The target was the TOBE domain-containing protein from Dermacoccus.

Target sequence: MAGHSGFIGSPAMNLFEVPIKDGKVLLGTSSIPMPTSANPKANRVTLGIRPEDLAPADEGLKVDVVMVEELGADAYVYGKTQADGEEYQVMARVDGRRPPKKGDTIFFAPKTDHIHLFDVETGERVND

Starting nanobody (VHH), numbered sequentially rather than by an antibody scheme: EVQLVESGGGLVQAGGSLRLSCVASGITSISDNMAWYRQPPGNERDWVATIRKGKIYYADSVKGRFTVSRDNAKNTLYLQMNSLEPEDTATYYCWDNERIIWGQGTLVTVSS

Here is the predicted structure of the unmutated complex.
Amino acid sequence: MAGHSGFIGSPAMNLFEVPIKDGKVLLGTSSIPMPTSANPKANRVTLGIRPEDLAPADEGLKVDVVMVEELGADAYVYGKTQADGEEYQVMARVDGRRPPKKGDTIFFAPKTDHIHLFDVETGERVND
Amino acid sequence: EVQLVESGGGLVQAGGSLRLSCVASGITSISDNMAWYRQPPGNERDWVATIRKGKIYYADSVKGRFTVSRDNAKNTLYLQMNSLEPEDTATYYCWDNERIIWGQGTLVTVSS
């Protein structure tokens, strides 16, 4: 689709309400270390991950692909996933040369240095 | 078919206020997971705020100045923008995360 580079490269913020256990945020099969700057008040947090910070992997967040938007060098994958017993719609940016297809099941691993954390009750950011 | 239409953009002086509206059509209610994004001229679209199950999350750059609200009876999501700065100049987009639908955008220009 010609002409979409300026409008399609923008990241959505994927938000997941997920538990904290033993100093780690749990997303799918991934355990993400809490940044040293984070100070959550509870055993749960809202975890924000941009589409470019979800990378295809052998395990992690299991995503059932609903739609793929091919942009040339990149593609956006839109899918459904489960986190802590709740269904989420998720968006990920992947390499556009061999993108997944509608109906595929793939896994994503979060880039642990690029997470955003928010207090579940107040919405206040709890990490820098 | 479901459509999101933003309105309320325009030219405003720094320090001023605007309220943007995002009206959903083709559905009986807007989803529980809606967001606002903005695309400054020549830059990528950037996250502004999300409302999910009644909880609201803001990007650091707008927190304290912008307020999200919704009116379920009108199928409308609002963005109240106060204390506007020239850096807030952008096309603002409404996003329905559950339906995977972008609005068409409304331009906000903040002059010094």

All structures and effects on binding were computed, not measured, and may be mistaken.

The first variant carried R52E, Y57D and I100V. In the binder's CDR2, Arg52 had paired with target Glu86 and packed on Tyr88, while Tyr57 had covered target Leu15, Phe118 and Gly123 and hydrogen-bonded to Thr46. In CDR3, Ile100 had rested on target Tyr78. The variant was far inferior by the score, and the starting design remained the incumbent. No reliable complex was predicted, plausibly because one new carboxylate faced target Glu86 and another a nonpolar patch.

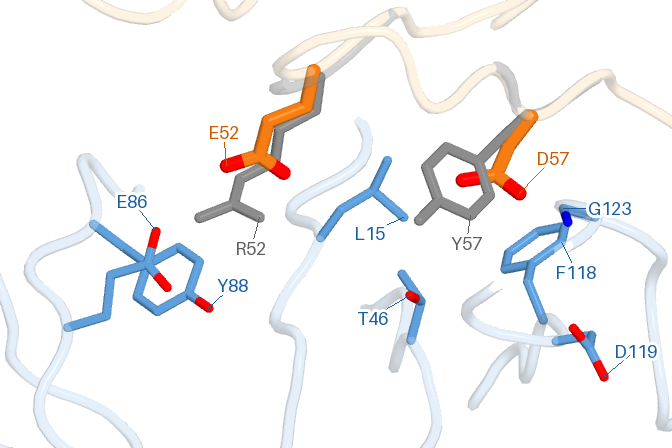
Y57D and R52E are laid onto the earlier pose near target Leu15, Glu86, Tyr88 and Phe118, with old side chains gray, new ones orange and target residues blue. Each close-up shows one of several predicted models, with close polar atoms joined by dashes; some don't hold up in repeat predictions, and the text doesn't count them.

S29Y altered a CDR1 serine with no steady target contact, and Y57V replaced the tyrosine lying across target Leu15 and Phe118. Superior by the score, this variant became the incumbent. Tyr29 made no lasting contact, and Val57 kept only those two hydrophobic partners. The pose shifted, allowing binder Glu44 to reach target Tyr76 and Arg93, and binder Lys55 to reach target Glu121. A smaller residue at 57 may have permitted this repositioning, although neither mutation was tested alone.

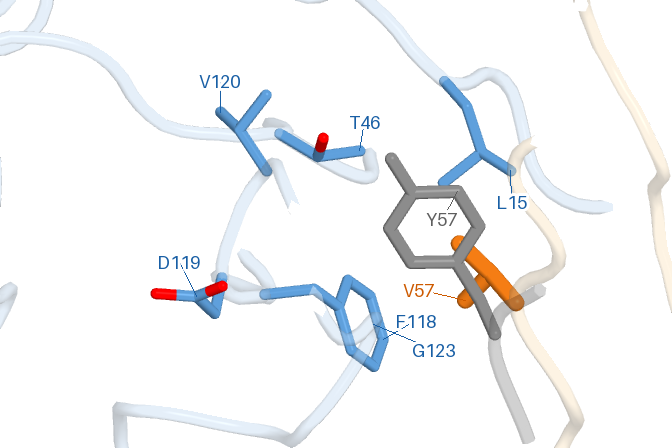
Y57V is shown with target Leu15, Thr46 and Phe118.

R52K exchanged the arginine on target Glu86 and Tyr88, and E98S a CDR3 glutamate that grazed target Gln89. The score placed the pair far below the incumbent. The binder had no dependable pose. Lysine preserves the charge but lacks the flat guanidinium group, which may have served both the salt bridge and the aromatic contact.

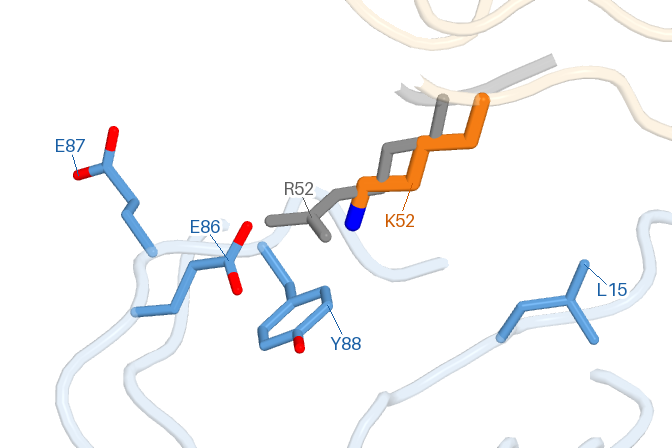
R52K is shown with target Glu86, Glu87 and Tyr88.

K55N and V57L were combined in CDR2, where Lys55 had formed salt bridges with target Glu17 and Glu121 and touched Val120, and Val57 had packed on target Leu15 and Phe118. This variant was markedly inferior, and its placement could not be predicted with confidence. Removing a positive charge from between two acids was a likely cost, possibly compounded by the longer leucine.

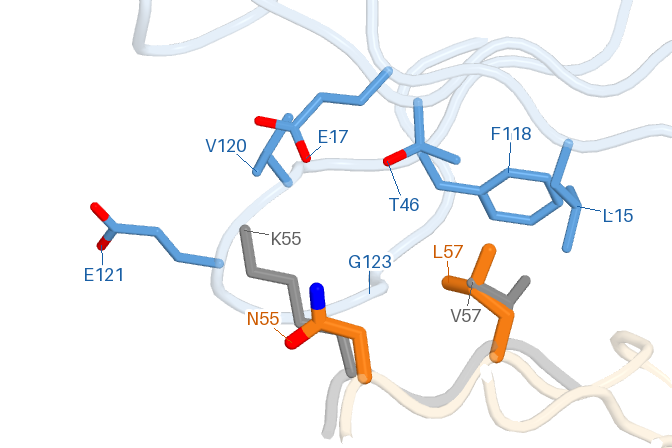
V57L and K55N are shown with target Leu15, Glu17, Phe118 and Glu121.

V57L, again replacing the valine on target Leu15 and Phe118, was next paired with Y58H at a CDR2 position without a steady contact. The result was inferior by the score. Leu57 additionally reached target Gly123 and His58 remained unengaged, but binder Lys55 lost target Val120 and Glu121, and binder Tyr37 lost target Pro11. Extra length at 57 may have disturbed the neighboring contacts.

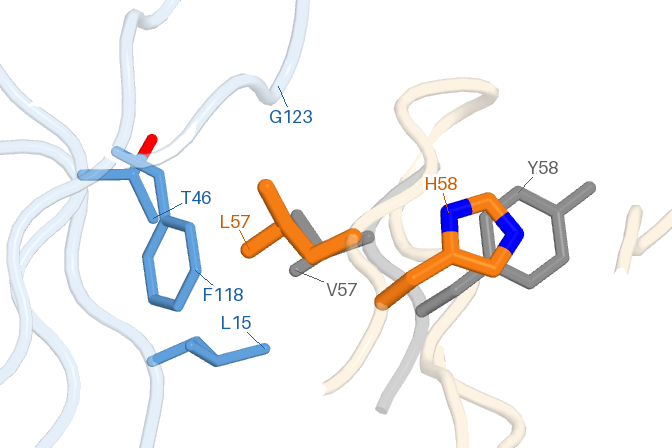
V57L and Y58H are shown with target Leu15, Phe118 and Gly123.

R52W and I100F introduced aromatic rings in place of the arginine paired with target Glu86 and the isoleucine then packed on target Val66, Tyr78 and Gln89. The incumbent remained superior. Trp52 spread over target Leu15, Phe16, Glu17 and Tyr88, while Phe100 lost Val66, and binder Glu44 and Lys55 each lost a polar contact. Broader packing apparently did not repay these losses and the missing salt bridge to Glu86.

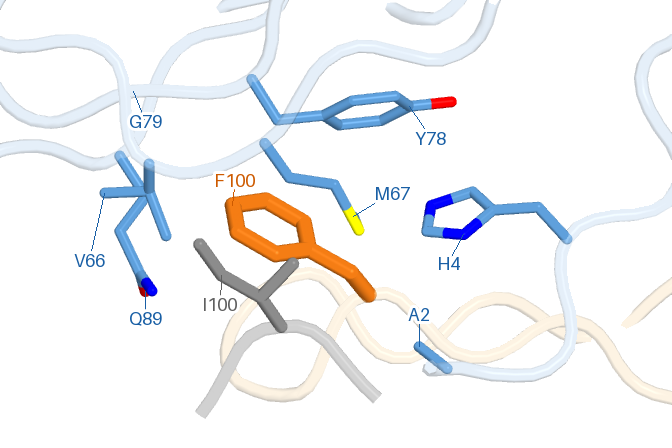
I100F is shown with target Val66, Tyr78 and Gln89.

Another variant joined R52Y, at the arginine contacting target Glu86 and Tyr88, with N97D, at a CDR3 asparagine lying against target Gln89. It proved far inferior by the score. No trustworthy pose emerged, perhaps because the mutations removed a positive charge and added a negative one opposite an acidic surface.

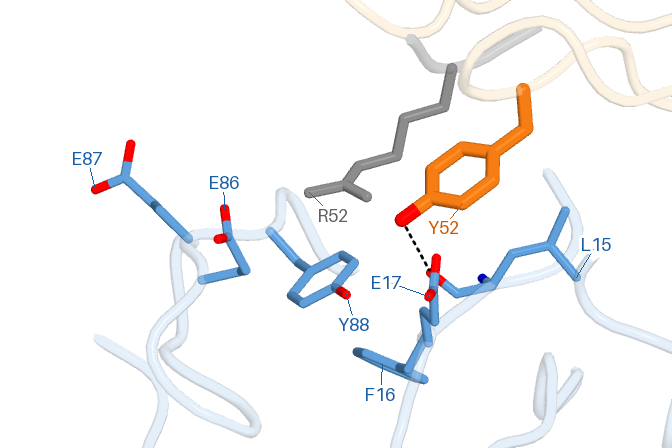
R52Y is shown with target Glu17, Glu86 and Tyr88.

R52Y was also tried with T50A, so that the binder gave up both the arginine on target Glu86 and a CDR2 threonine packed on target Leu15. By the score it was greatly inferior. The complex again could not be modelled reliably. The shared R52Y was the natural suspect, though alanine would also offer Leu15 less surface.

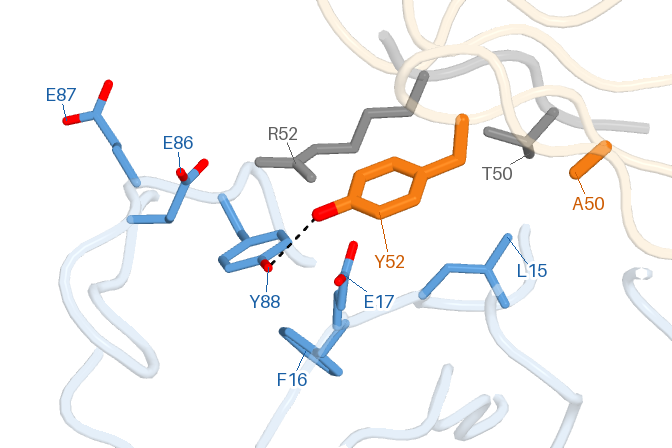
R52Y and T50A are shown with target Leu15, Glu86 and Tyr88.

N33E, I56P and V57T were introduced together. In the binder, CDR1 Asn33 had made no steady contact, CDR2 Ile56 had brushed target Thr122 and Gly123, and Val57 had sat on target Leu15 and Phe118. The variant was far superior by the score and became the incumbent, with all three mutations retained.

Thr57 kept valine's partners, while Glu33 only grazed target Tyr88 and Pro56 the target loop from Glu121 to Gly123. In a shifted pose, binder Arg52 gained a hydrogen bond to the backbone of target Glu87, and binder Tyr58 formed a backbone-to-backbone bond with target Gly123. Binder Glu44 released target Tyr76 and Arg93. Proline may have stiffened CDR2 in a suitable shape, but no mutation could be credited individually.

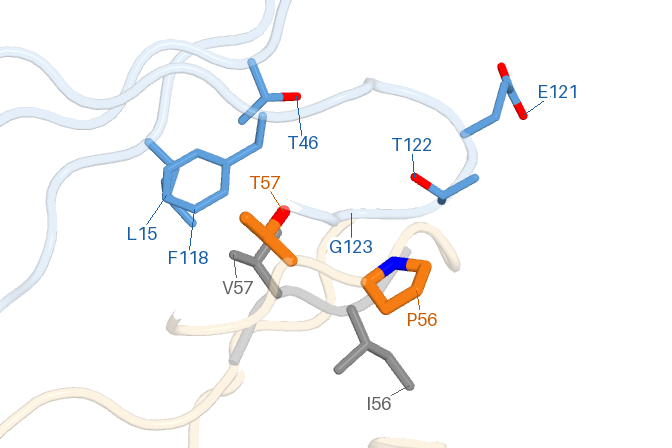
V57T and I56P are shown with target Leu15, Phe118, Thr122 and Gly123.

K55S, T57I and I100V changed the lysine bridging target Glu17 and Glu121, the threonine on target Leu15 and Phe118, and the isoleucine now on target Met67 and Tyr78. The score judged the combination far inferior. Ser55 made no steady contact, Ile57 traded Leu15 for Thr46, and Val100 lost Met67. Both recently gained hydrogen bonds to the target backbone also disappeared, suggesting that CDR2 was less well seated.

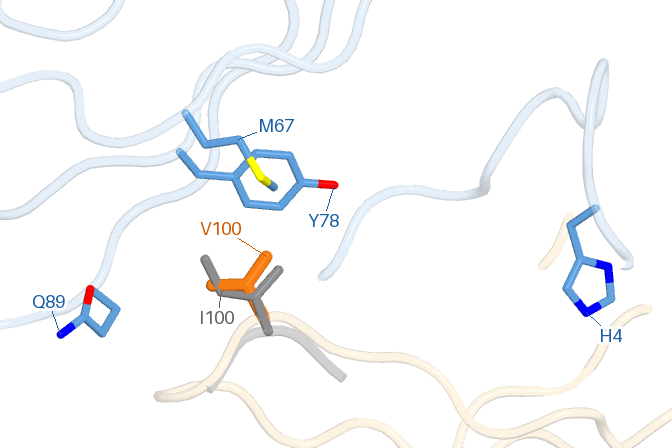
I100V is shown with target Met67, Tyr78 and Gln89.

Y58W and N97I replaced binder residues that had hydrogen-bonded to the backbones of target Gly123 and Gln89, respectively. The variant was about level by the score, and the incumbent was kept. Trp58 preserved its bond, which involved only main-chain atoms. Ile97 merely packed on Gln89, but the backbone of binder Glu98 gained a bond to that residue, perhaps compensating.

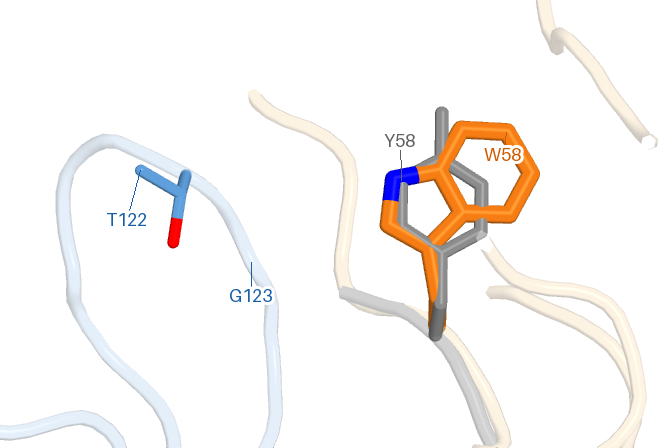
Y58W is shown with target Thr122 and Gly123.

P56G, T57D and E98Y altered the proline skimming the target's Glu121–Gly123 loop, the threonine on target Leu15 and Phe118, and the glutamate at the edge of target Gln89. This variant fell far short of the incumbent, with no credible pose. Aspartate at 57 again put charge against a nonpolar patch, and glycine may have loosened CDR2.

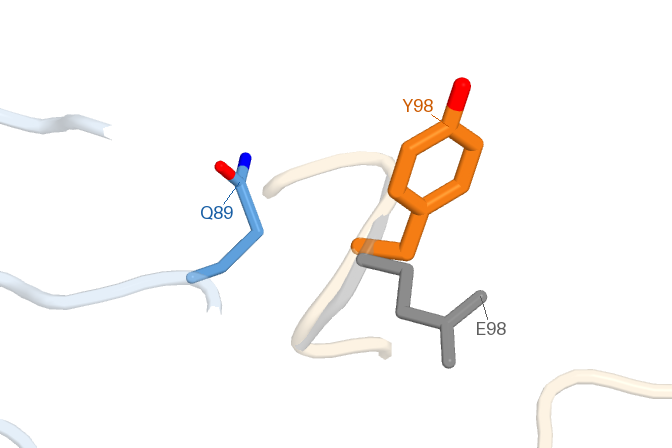
E98Y is laid onto the earlier pose beside target Gln89.

The next variant comprised E33D, T57M and I101L. Binder Glu33 had lightly touched target Tyr88, Thr57 had packed on target Leu15 and Phe118, and CDR3 Ile101 had lacked a steady partner. It was inferior by a wide margin, and no binding mode was confidently predicted. Because the other mutations were conservative and peripheral, the long methionine seemed the likeliest cause.

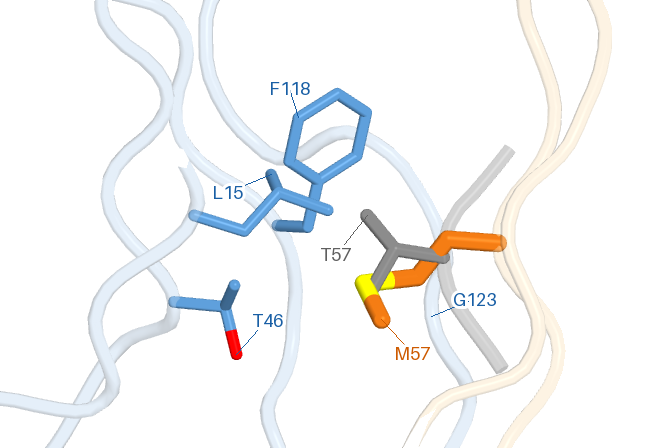
T57M is shown with target Leu15, Thr46 and Phe118.

K53N, Y58S and I100H replaced a CDR2 lysine paired with target Glu86, the tyrosine bonded to target Gly123, and the isoleucine on target Met67 and Tyr78. The incumbent was far superior by the score. Asn53 lost steady contact, Ser58 only brushed target Phe118 and Gly123, and His100 kept Tyr78 alone. A salt bridge, a backbone bond and nonpolar packing had gone together, and any could have contributed.

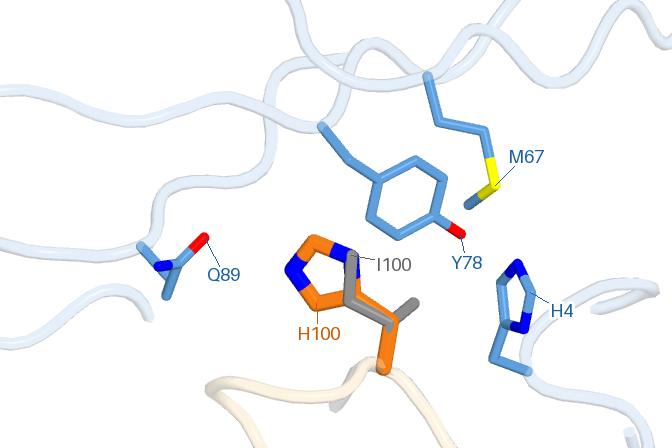
I100H is shown with target Met67, Tyr78 and Gln89.

T57L and I100L placed leucines where the binder had packed on target Leu15 and Phe118 and on target Met67 and Tyr78. The outcome was far inferior by the score. Both leucines kept those partners, with Leu57 adding target Gly123 and Leu100 a backbone bond to target His4. However, binder Arg52 and Tyr58 lost their hydrogen bonds to the target backbone, as they had in the variant with Ile57. Added bulk at 57 may have displaced CDR2.

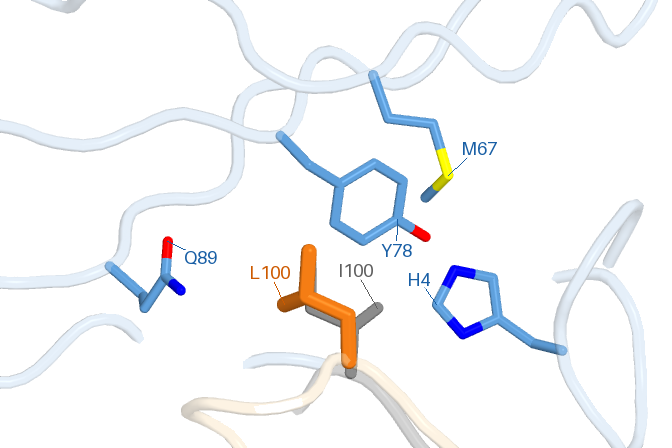
I100L is shown with target His4, Met67 and Tyr78.

T50N and T57R substituted two binder threonines that had shared target Leu15, the latter also touching Phe118. The variant ranked far beneath the incumbent and yielded no reliable pose. An amide and a long, charged side chain were probably poor matches for this hydrophobic patch.

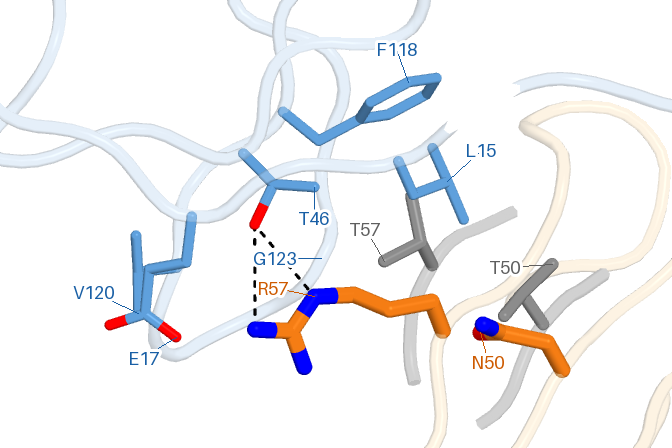
T57R and T50N are shown with target Leu15, Thr46 and Phe118.

Y58N replaced the tyrosine that had both packed on and bonded to target Gly123, and E98D shortened the glutamate grazing target Gln89. This pair was superior by the score and became the incumbent. Asn58 kept the backbone bond without the packing, and Asp98 still touched Gln89 only lightly. The ring at 58 was apparently dispensable, but the contacts did not explain the gain.

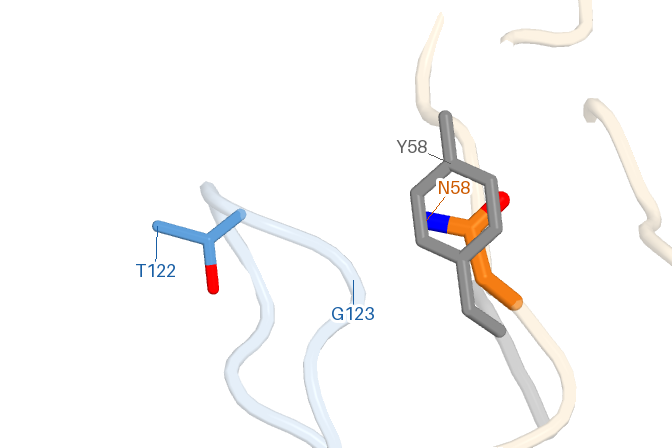
Y58N is shown with target Thr122 and Gly123.

R52K and N58P changed the arginine engaging target Glu86, Glu87 and Tyr88 and the asparagine bonded to target Gly123. By the score, the variant was far inferior. As before with Lys52, no dependable pose was found. Proline also lacks an amide hydrogen and restricts the main chain, which could have disrupted the pairing with Gly123.

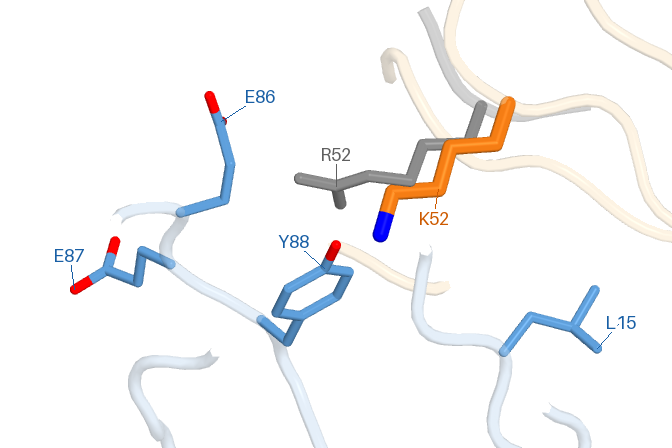
R52K is shown with target Glu86, Glu87 and Tyr88.

The best design overall carried S29Y, N33E, I56P, Y57T, Y58N and E98D. It was far superior to the start by the score, and its interface was predicted with confidence.

Final sequence: EVQLVESGGGLVQAGGSLRLSCVASGITYISDEMAWYRQPPGNERDWVATIRKGKPTNADSVKGRFTVSRDNAKNTLYLQMNSLEPEDTATYYCWDNDRIIWGQGTLVTVSS

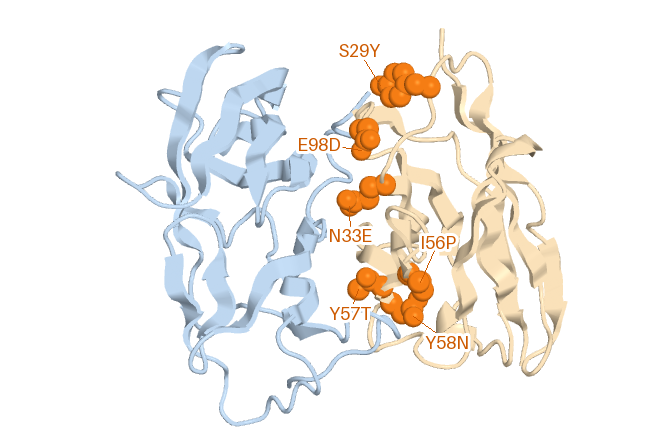
The whole final complex is shown with the target pale blue, the binder pale orange and side chains that differ from the start as orange spheres.

The predictions favored a CDR2 with positive charges facing the target's acidic strands: binder Arg52 and Lys53 at target Glu86, and binder Lys55 at target Glu17. Every variant replacing one of these was inferior, even with lysine at 52, although each carried other mutations. The target's Leu15 and Phe118 patch favored small, uncharged, β-branched residues, namely threonine at binder position 50 and threonine or valine at 57. At 58, a backbone able to pair with target Gly123 seemed more important than side-chain size.

In CDR3, the predictions favored Ile100 against target Met67 and Tyr78, alongside binder Trp95 on the same tyrosine. Framework residues Tyr37, Arg45, Trp47 and Trp102, never varied, contacted the target's N-terminal segment, with Trp47 also on Phe118. The changes to avoid, as modelled, were removing the CDR2 positive charges, placing long or charged side chains at 57, putting proline at 58, and replacing the isoleucine at 100.